# Nanobody design against antibiotic biosynthesis monooxygenase

The target was antibiotic biosynthesis monooxygenase from Parafrankia sp. EUN1f.

Target sequence: MSSVIIVHYKVKPGFEEHVAHSLARMVEPTRAEPGNLAYNVCRSPQDPAVFAIYEEYVDAAAVTAHASSDYFEHWLKNETLPYLEERRRHDLVAL

Starting nanobody, numbered sequentially along the chain: EVQLVESGGGLVQPGGSLRLSCAASDYPLSTLDTGWYRQAPGKGREFVAAIYKSGITSYADSVKGRFTISRDNSKNTVYLQMNSLRAEDTAVYYCAAQDTKYDGKLYWGQGTQVTVSS

The two are predicted to dock like this:
Amino acid sequence: MSSVIIVHYKVKPGFEEHVAHSLARMVEPTRAEPGNLAYNVCRSPQDPAVFAIYEEYVDAAAVTAHASSDYFEHWLKNETLPYLEERRRHDLVAL
Amino acid sequence: EVQLVESGGGLVQPGGSLRLSCAASDYPLSTLDTGWYRQAPGKGREFVAAIYKSGITSYADSVKGRFTISRDNSKNTVYLQMNSLRAEDTAVYYCAAQDTKYDGKLYWGQGTQVTVSS
Repeated sequence: MSSVIIVHYKVKPGFEEHVAHSLARMVEPTRAEPGNLAYNVCRSPQDPAVFAIYEEYVDAAAVTAHASSDYFEHWLKNETLPYLEERRRHDLVAL
Repeated sequence: EVQLVESGGGLVQPGGSLRLSCAASDYPLSTLDTGWYRQAPGKGREFVAAIYKSGITSYADSVKGRFTISRDNSKNTVYLQMNSLRAEDTAVYYCAAQDTKYDGKLYWGQGTQVTVSS
């Protein structure tokens, strides 16, 4: 059974394009991970501060590897998370 | 730049075993996330197994209990031990290694054919 992560972000005013850029930089390296099955970064058409990410991995070990990468540390931890007003994460399994 | 060379493919009967090797030159595989993928005729490339730089492993559900991925750092080689082979395992097998640094580049080998047939 694959591991699914759905995240929702609300970005602090003024940082919307910074976060959009940082999340865009995550896409190619994440999709290149051996255990990644999907990584879809999405943005609300009504609110430029609202983003969602659909992520799917073969298992929990693949999720751990993703979170341990240098590009995750740079683009997600350092260049995205500090600029969020709200963050919600759901850890799921695919049926 | 990482250069990968697969070997160990061949023709085997159902229920047989093969060991694939993925050897790297000029870059330590211990610092990369390495995976095996396969592509059967007329199908997309699919994930088989991975060994991460930490040593933790992942497997596709279709191969769990039959395939084992491992790494020998002294030989700079990743192995895929394939047991209890089935006709459905017939494919070209590719090794891929990802540099987990800044741009996360993925490097591919050229592939090795595995054929499981009576």

All structures and binding effects described here were predicted by computation, and none was measured.

## 1. p.Ser58Glu

In the starting nanobody, the first parent sequence, Ser58 of CDR2 hydrogen-bonded to target Asp59. Mutation to glutamate was predicted to impair binding severely, leaving no reliable pose. A longer, negatively charged side chain probably suited the neighboring aspartate poorly.

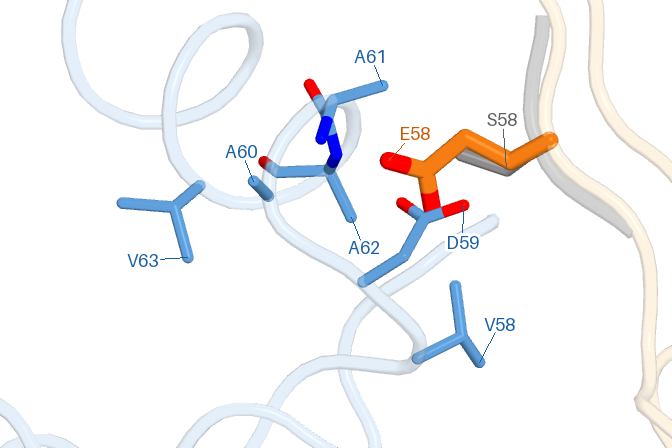
p.Ser58Glu overlaid on the parent pose near target Asp59, with the old side chain gray, the new one orange and target residues blue. These views use one predicted model apiece and draw its polar contacts as dashes; only those that persist from model to model count as bonds in the text.

## 2. p.Gln98Glu

Gln98 of CDR3 hydrogen-bonded to the target's Pro29 backbone and Tyr71, and packed against its Ala32 and Glu33. With glutamate here, the complex was predicted to be greatly destabilized, and no dependable pose emerged. Glutamate keeps the shape but cannot donate a hydrogen bond to the Pro29 carbonyl, which may explain the loss.

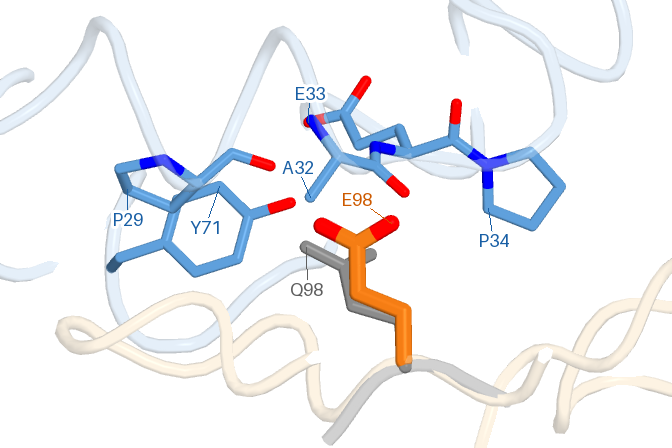
p.Gln98Glu overlaid on the parent pose near target Pro29, Glu33 and Tyr71.

## 3. p.Asp33Ser/p.Ser58Asp/p.Tyr102Phe/p.Leu106Phe

Asp33 of CDR1 rested on target Pro34, and Ser58 bonded to target Asp59. In CDR3, Tyr102 grazed target Tyr71 and Leu106 lay against target Ala32. Together, the mutations were predicted to impair binding heavily. The variant could not be placed with confidence. Another acid facing Asp59 was a plausible cause, though no mutation was isolated.

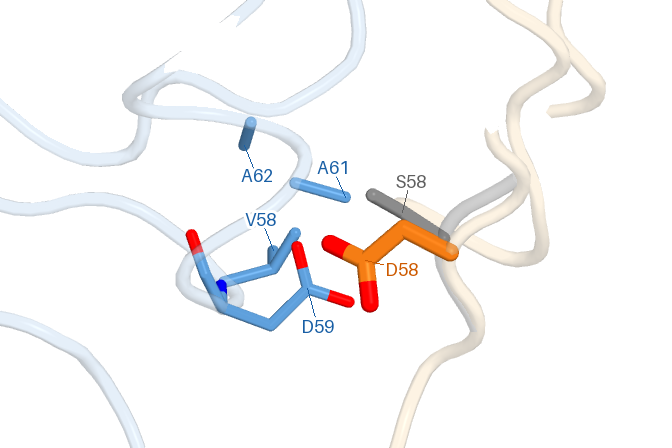
p.Ser58Asp overlaid on the parent pose near target Val58, Asp59 and Ala62.

## 4. p.Thr34Lys/p.Tyr52Trp/p.Tyr59Val/p.Lys101Leu

Tyr52 of CDR2 covered target Ala61, Ala62 and Ala65, and Lys101 of CDR3 packed against target Asp70. Binder Thr34 and Tyr59 only brushed target Pro34 and Asp59, respectively. This combination was predicted to destabilize the complex sharply and gave no trustworthy pose. Tryptophan may have crowded the alanine patch, but any of the mutations could have contributed.

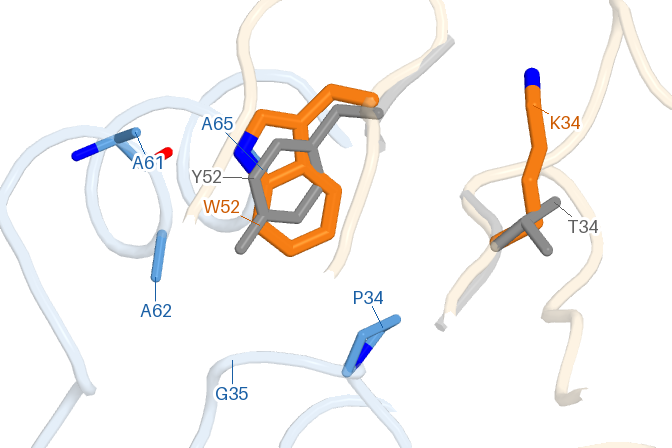
p.Tyr52Trp and p.Thr34Lys overlaid on the parent pose near target Pro34, Ala61 and Ala65.

## 5. p.Tyr59Ser

Tyr59 of CDR2 made only marginal contact with target Asp59. Replacing it with serine was predicted to leave binding about the same, and the parent sequence was kept. The contact remained marginal, suggesting that the ring contributed little to the interface.

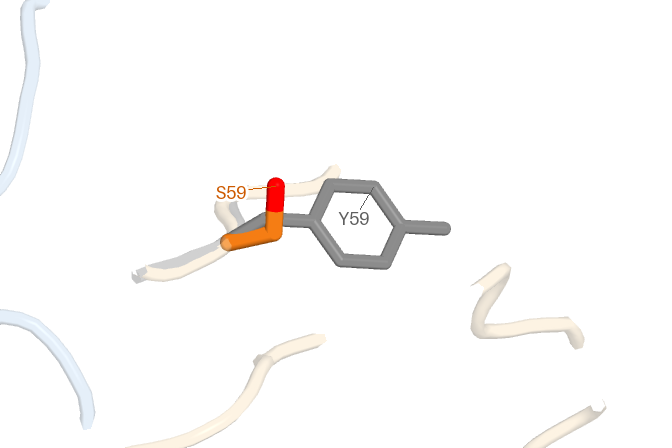
p.Tyr59Ser, with no target residue close enough to draw.

## 6. p.Ser58Ile

This mutation exchanged the binder hydroxyl that bonded to target Asp59 for a branched hydrocarbon. A large destabilization of the complex was predicted, with no credible pose. Isoleucine is uncharged, so repulsion could not explain every result here. More likely, the site needed a small hydrogen-bond donor, which glutamate, aspartate and isoleucine all failed to supply.

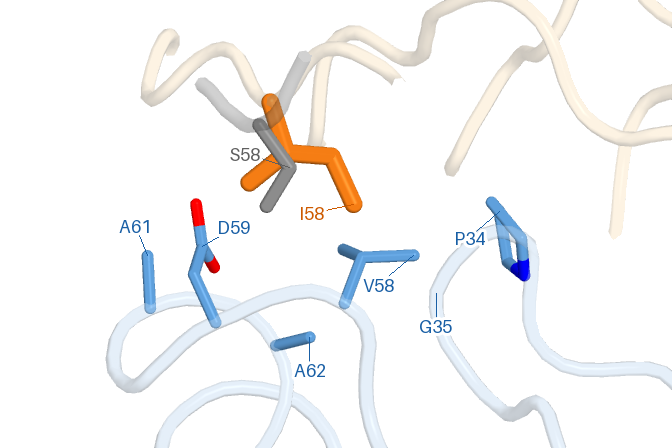
p.Ser58Ile near target Pro34, Asp59 and Ala62.

## 7. p.Gln98Asn

Binder Gln98 reached target Pro29, Ala32, Glu33 and Tyr71. Shortening it to asparagine was predicted to impair binding. Asn98 packed on target Ala32 and bonded to its backbone but lost the other contacts, and a new salt bridge from binder Asp103 to target Arg25 did not compensate. The position appeared to need glutamine's reach as well as its amide.

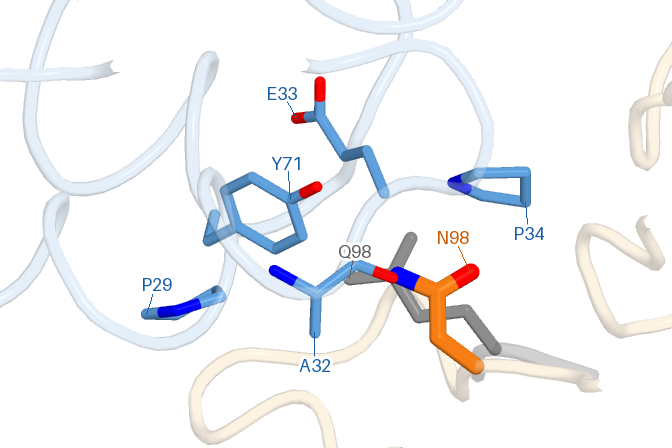
p.Gln98Asn near target Pro29, Ala32 and Tyr71.

## 8. p.Tyr102Gln

Tyr102 of CDR3 lay just within reach of target Tyr71. Little change in binding was predicted for glutamine, which was not carried forward. Gln102 packed against target His74, while binder Asp61 lost its hydrogen bond to the target's Met1 backbone. The gain and loss may have offset each other.

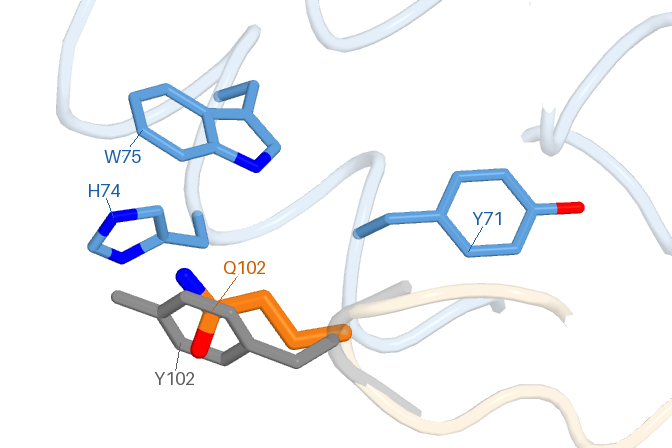
p.Tyr102Gln near target Tyr71, His74 and Trp75.

## 9. p.Ala50Leu/p.Thr57Ile/p.Gln98Trp/p.Asp103Phe

Ala50 of CDR2 sat against target Pro34, and Gln98 bonded to target Pro29 and Tyr71. Binder Thr57 skimmed target Asp59 and Ala61, as Asp103 did target Pro29. The variant was predicted to impair binding drastically, and its pose was uncertain. Added bulk at closely packed positions 50 and 98 was a likely problem, although the effects could not be separated.

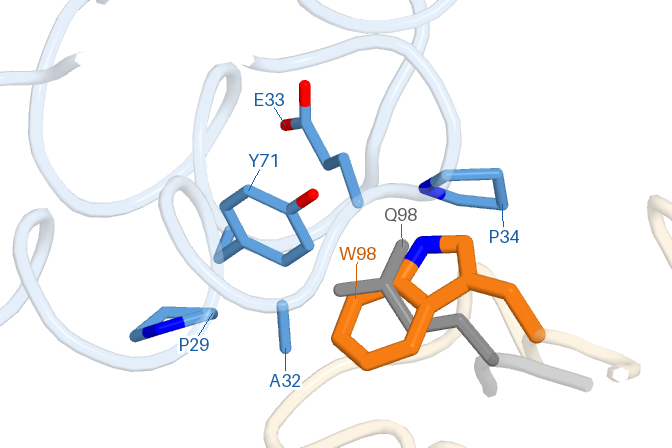
p.Gln98Trp near target Pro29, Glu33 and Tyr71.

## 10. p.Asp33Asn

Asp33 of CDR1 packed against target Pro34. Its neutral counterpart, asparagine, was predicted to improve binding, and this variant became the parent sequence. Asn33 made the same contact, so no new interaction explained the gain. Removing a charge from beside the nonpolar proline ring, on a loop that also carried target Glu33, may have helped.

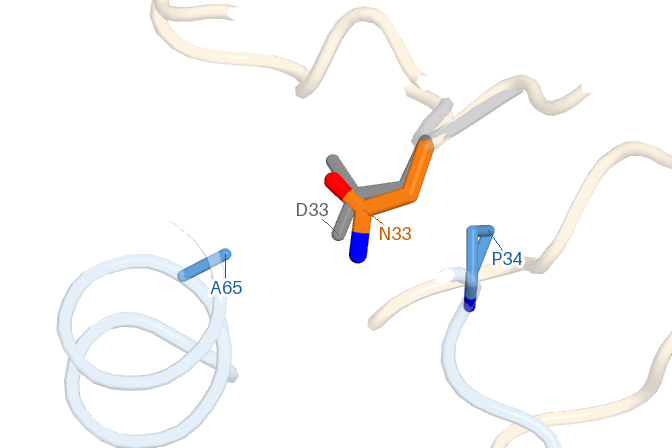
p.Asp33Asn near target Pro34 and Ala65.

## 11. p.Asp103Asn

The same exchange was made at Asp103 of CDR3, which scarcely contacted target Pro29. Here it was predicted to destabilize the complex greatly. Asn103 remained peripheral, and binder Tyr102 gained packing and a hydrogen bond with target Arg25. These contacts did not account for the loss. The acid may have offered a longer-range attraction to that arginine.

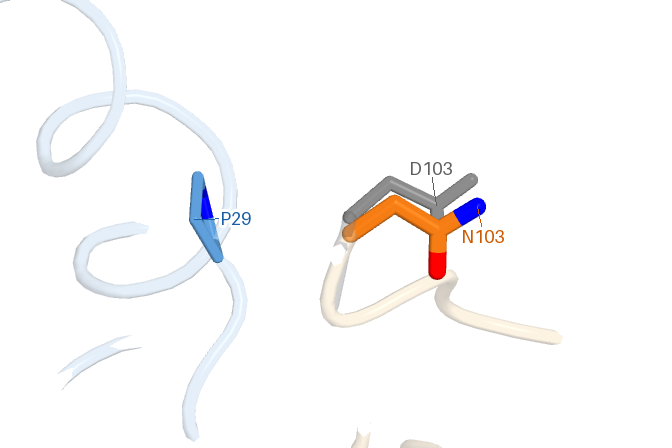
p.Asp103Asn near target Pro29.

## 12. p.Tyr59Phe

This mutation removed the hydroxyl from binder Tyr59, at the fringe of target Asp59. Predicted binding was essentially unchanged, so the parent sequence stayed. Phe59 made equally faint contact, consistent with the earlier tolerance of serine.

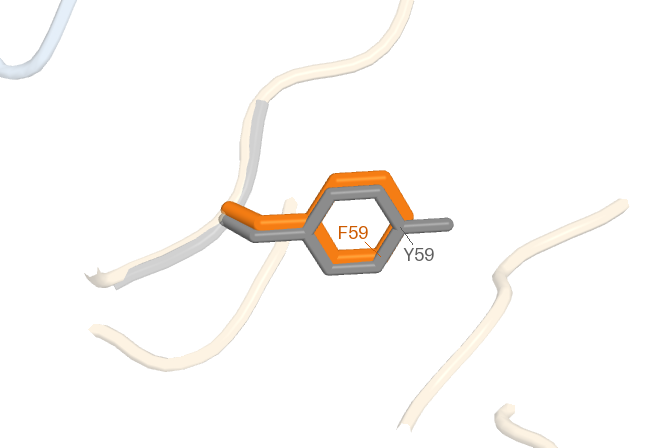
p.Tyr59Phe, with no target residue near enough to show.

## 13. p.Leu106Arg

Leu106 of CDR3 packed against target Ala32. Arginine was predicted to stabilize the complex and joined Asn33 in the parent sequence. Arg106 kept the packing and added hydrogen bonds to the backbone of target Arg31 and Ala32. Its aliphatic stem probably stood in for leucine while its guanidinium reached exposed carbonyls at the end of the helix.

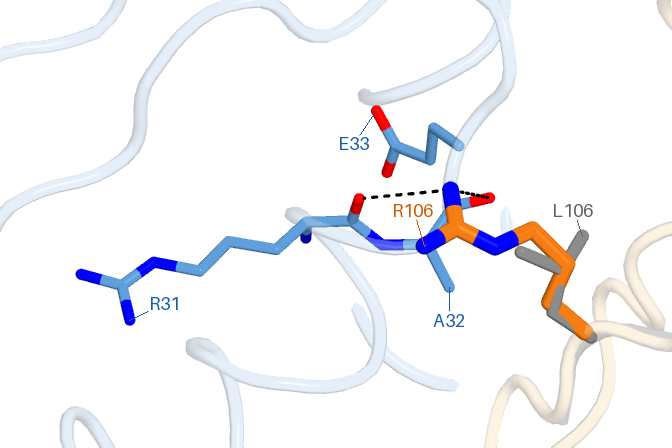
p.Leu106Arg near target Arg31, Ala32 and Glu33.

## 14. p.Gly104Leu

Gly104 of CDR3 only lightly touched target Pro29, Ala32 and Tyr71. Leucine was predicted to make little difference to binding and was not adopted.

Leu104 packed on target Pro29 and Tyr71. Binder Tyr52 and Ser58 gained bonds to the backbone of target Gly35 and Ala62, respectively, and binder Ile56 reached target Thr64. However, Tyr52 left target Ala61, and binder Thr100 lost its packing on target Ser69 and its backbone bond to Asp70. The interface seemed to have traded some contacts for others.

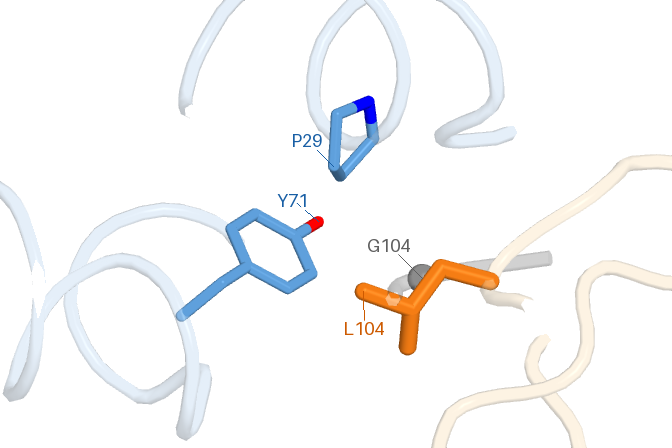
p.Gly104Leu near target Pro29 and Tyr71.

## 15. p.Tyr59Phe

Binder Tyr59, still hardly touching target Asp59, was changed to phenylalanine in the parent sequence that now carried Arg106. The complex was predicted to be about as stable as before, and the parent was retained. Phe59 stayed at the margin, and new packing of binder Ile56 on target Thr64 apparently added little.

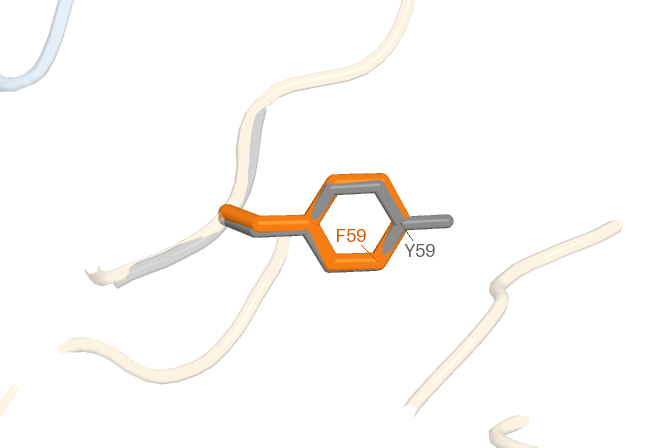
p.Tyr59Phe, with no target residue within drawing range.

## 16. p.Leu32Tyr/p.Thr57Leu/p.Tyr59Phe/p.Gly104Leu

Leu32 of CDR1 had no consistent target contact. Binder Thr57 and Tyr59 grazed target Asp59, Thr57 also brushed target Ala61, and Gly104 lay near target Pro29, Ala32 and Tyr71. The combined mutations were predicted to improve binding, and all were kept.

Leu104 packed on target Pro29 and Tyr71, and the Phe59 backbone bonded to target Asp59. Tyr32 still lacked steady contact, and Leu57 remained marginal. Binder Tyr52 bonded to the target's Gly35 backbone but left Ala61, while Ile56 gained target Thr64 and Ala65. Binder Gln98 lost its bond to target Tyr71, and Thr100 its packing on target Ser69.

Phe59 and Leu104 had each been neutral alone, so the gain may have come from Tyr32, Leu57 or the combination.

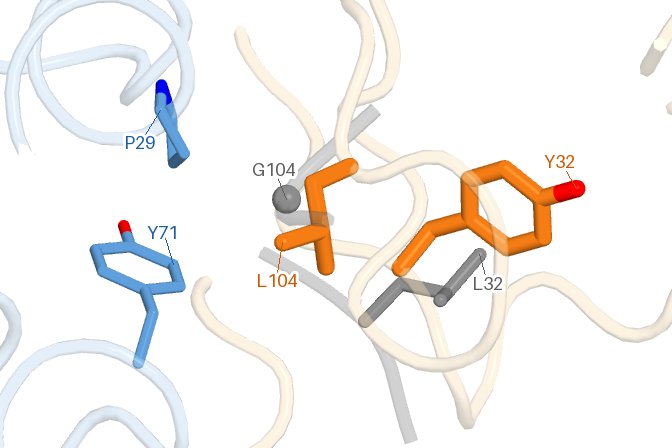
p.Gly104Leu and p.Leu32Tyr, with target Pro29 and Tyr71.

## What the predictions favored

Variant 16 was the best overall, with a confidently modelled interface and predicted binding far better than at the start. It carried p.Leu32Tyr/p.Asp33Asn/p.Thr57Leu/p.Tyr59Phe/p.Gly104Leu/p.Leu106Arg.

Final nanobody: EVQLVESGGGLVQPGGSLRLSCAASDYPLSTYNTGWYRQAPGKGREFVAAIYKSGILSFADSVKGRFTISRDNSKNTVYLQMNSLRAEDTAVYYCAAQDTKYDLKRYWGQGTQVTVSS

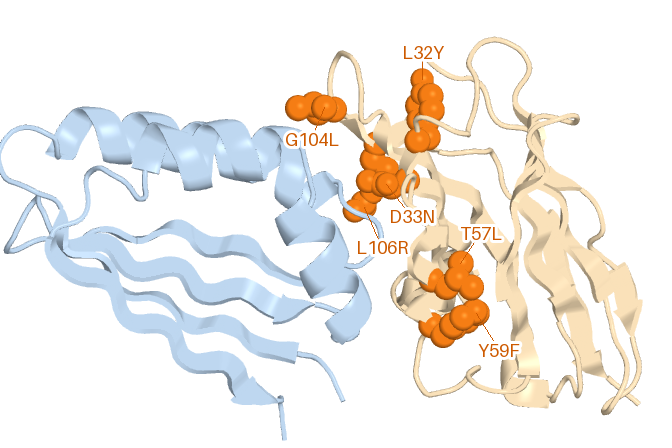
The final complex, with the target pale blue, the binder pale orange and side chains that differ from the start as orange spheres.

The modelled interface enclosed target Pro34 with binder Asn33, Phe47, Ala50 and Tyr52, while Tyr37 bonded to its backbone. Binder Tyr52 and Ile56 covered the target's alanine-rich helix, and Leu104 supplied nonpolar packing on target Pro29 and Tyr71. Most of this packing was never tested by single mutations.

The predictions favored a small hydroxyl at binder position 58 for target Asp59, a neutral amide at 33, and glutamine at 98 and arginine at 106 as long donors to the backbone of target residues 29–33. Binder positions 59 and 102 tolerated some change. The changes to avoid were an acid or added bulk at 58, an acid or shorter amide at 98, and loss of the acid at 103.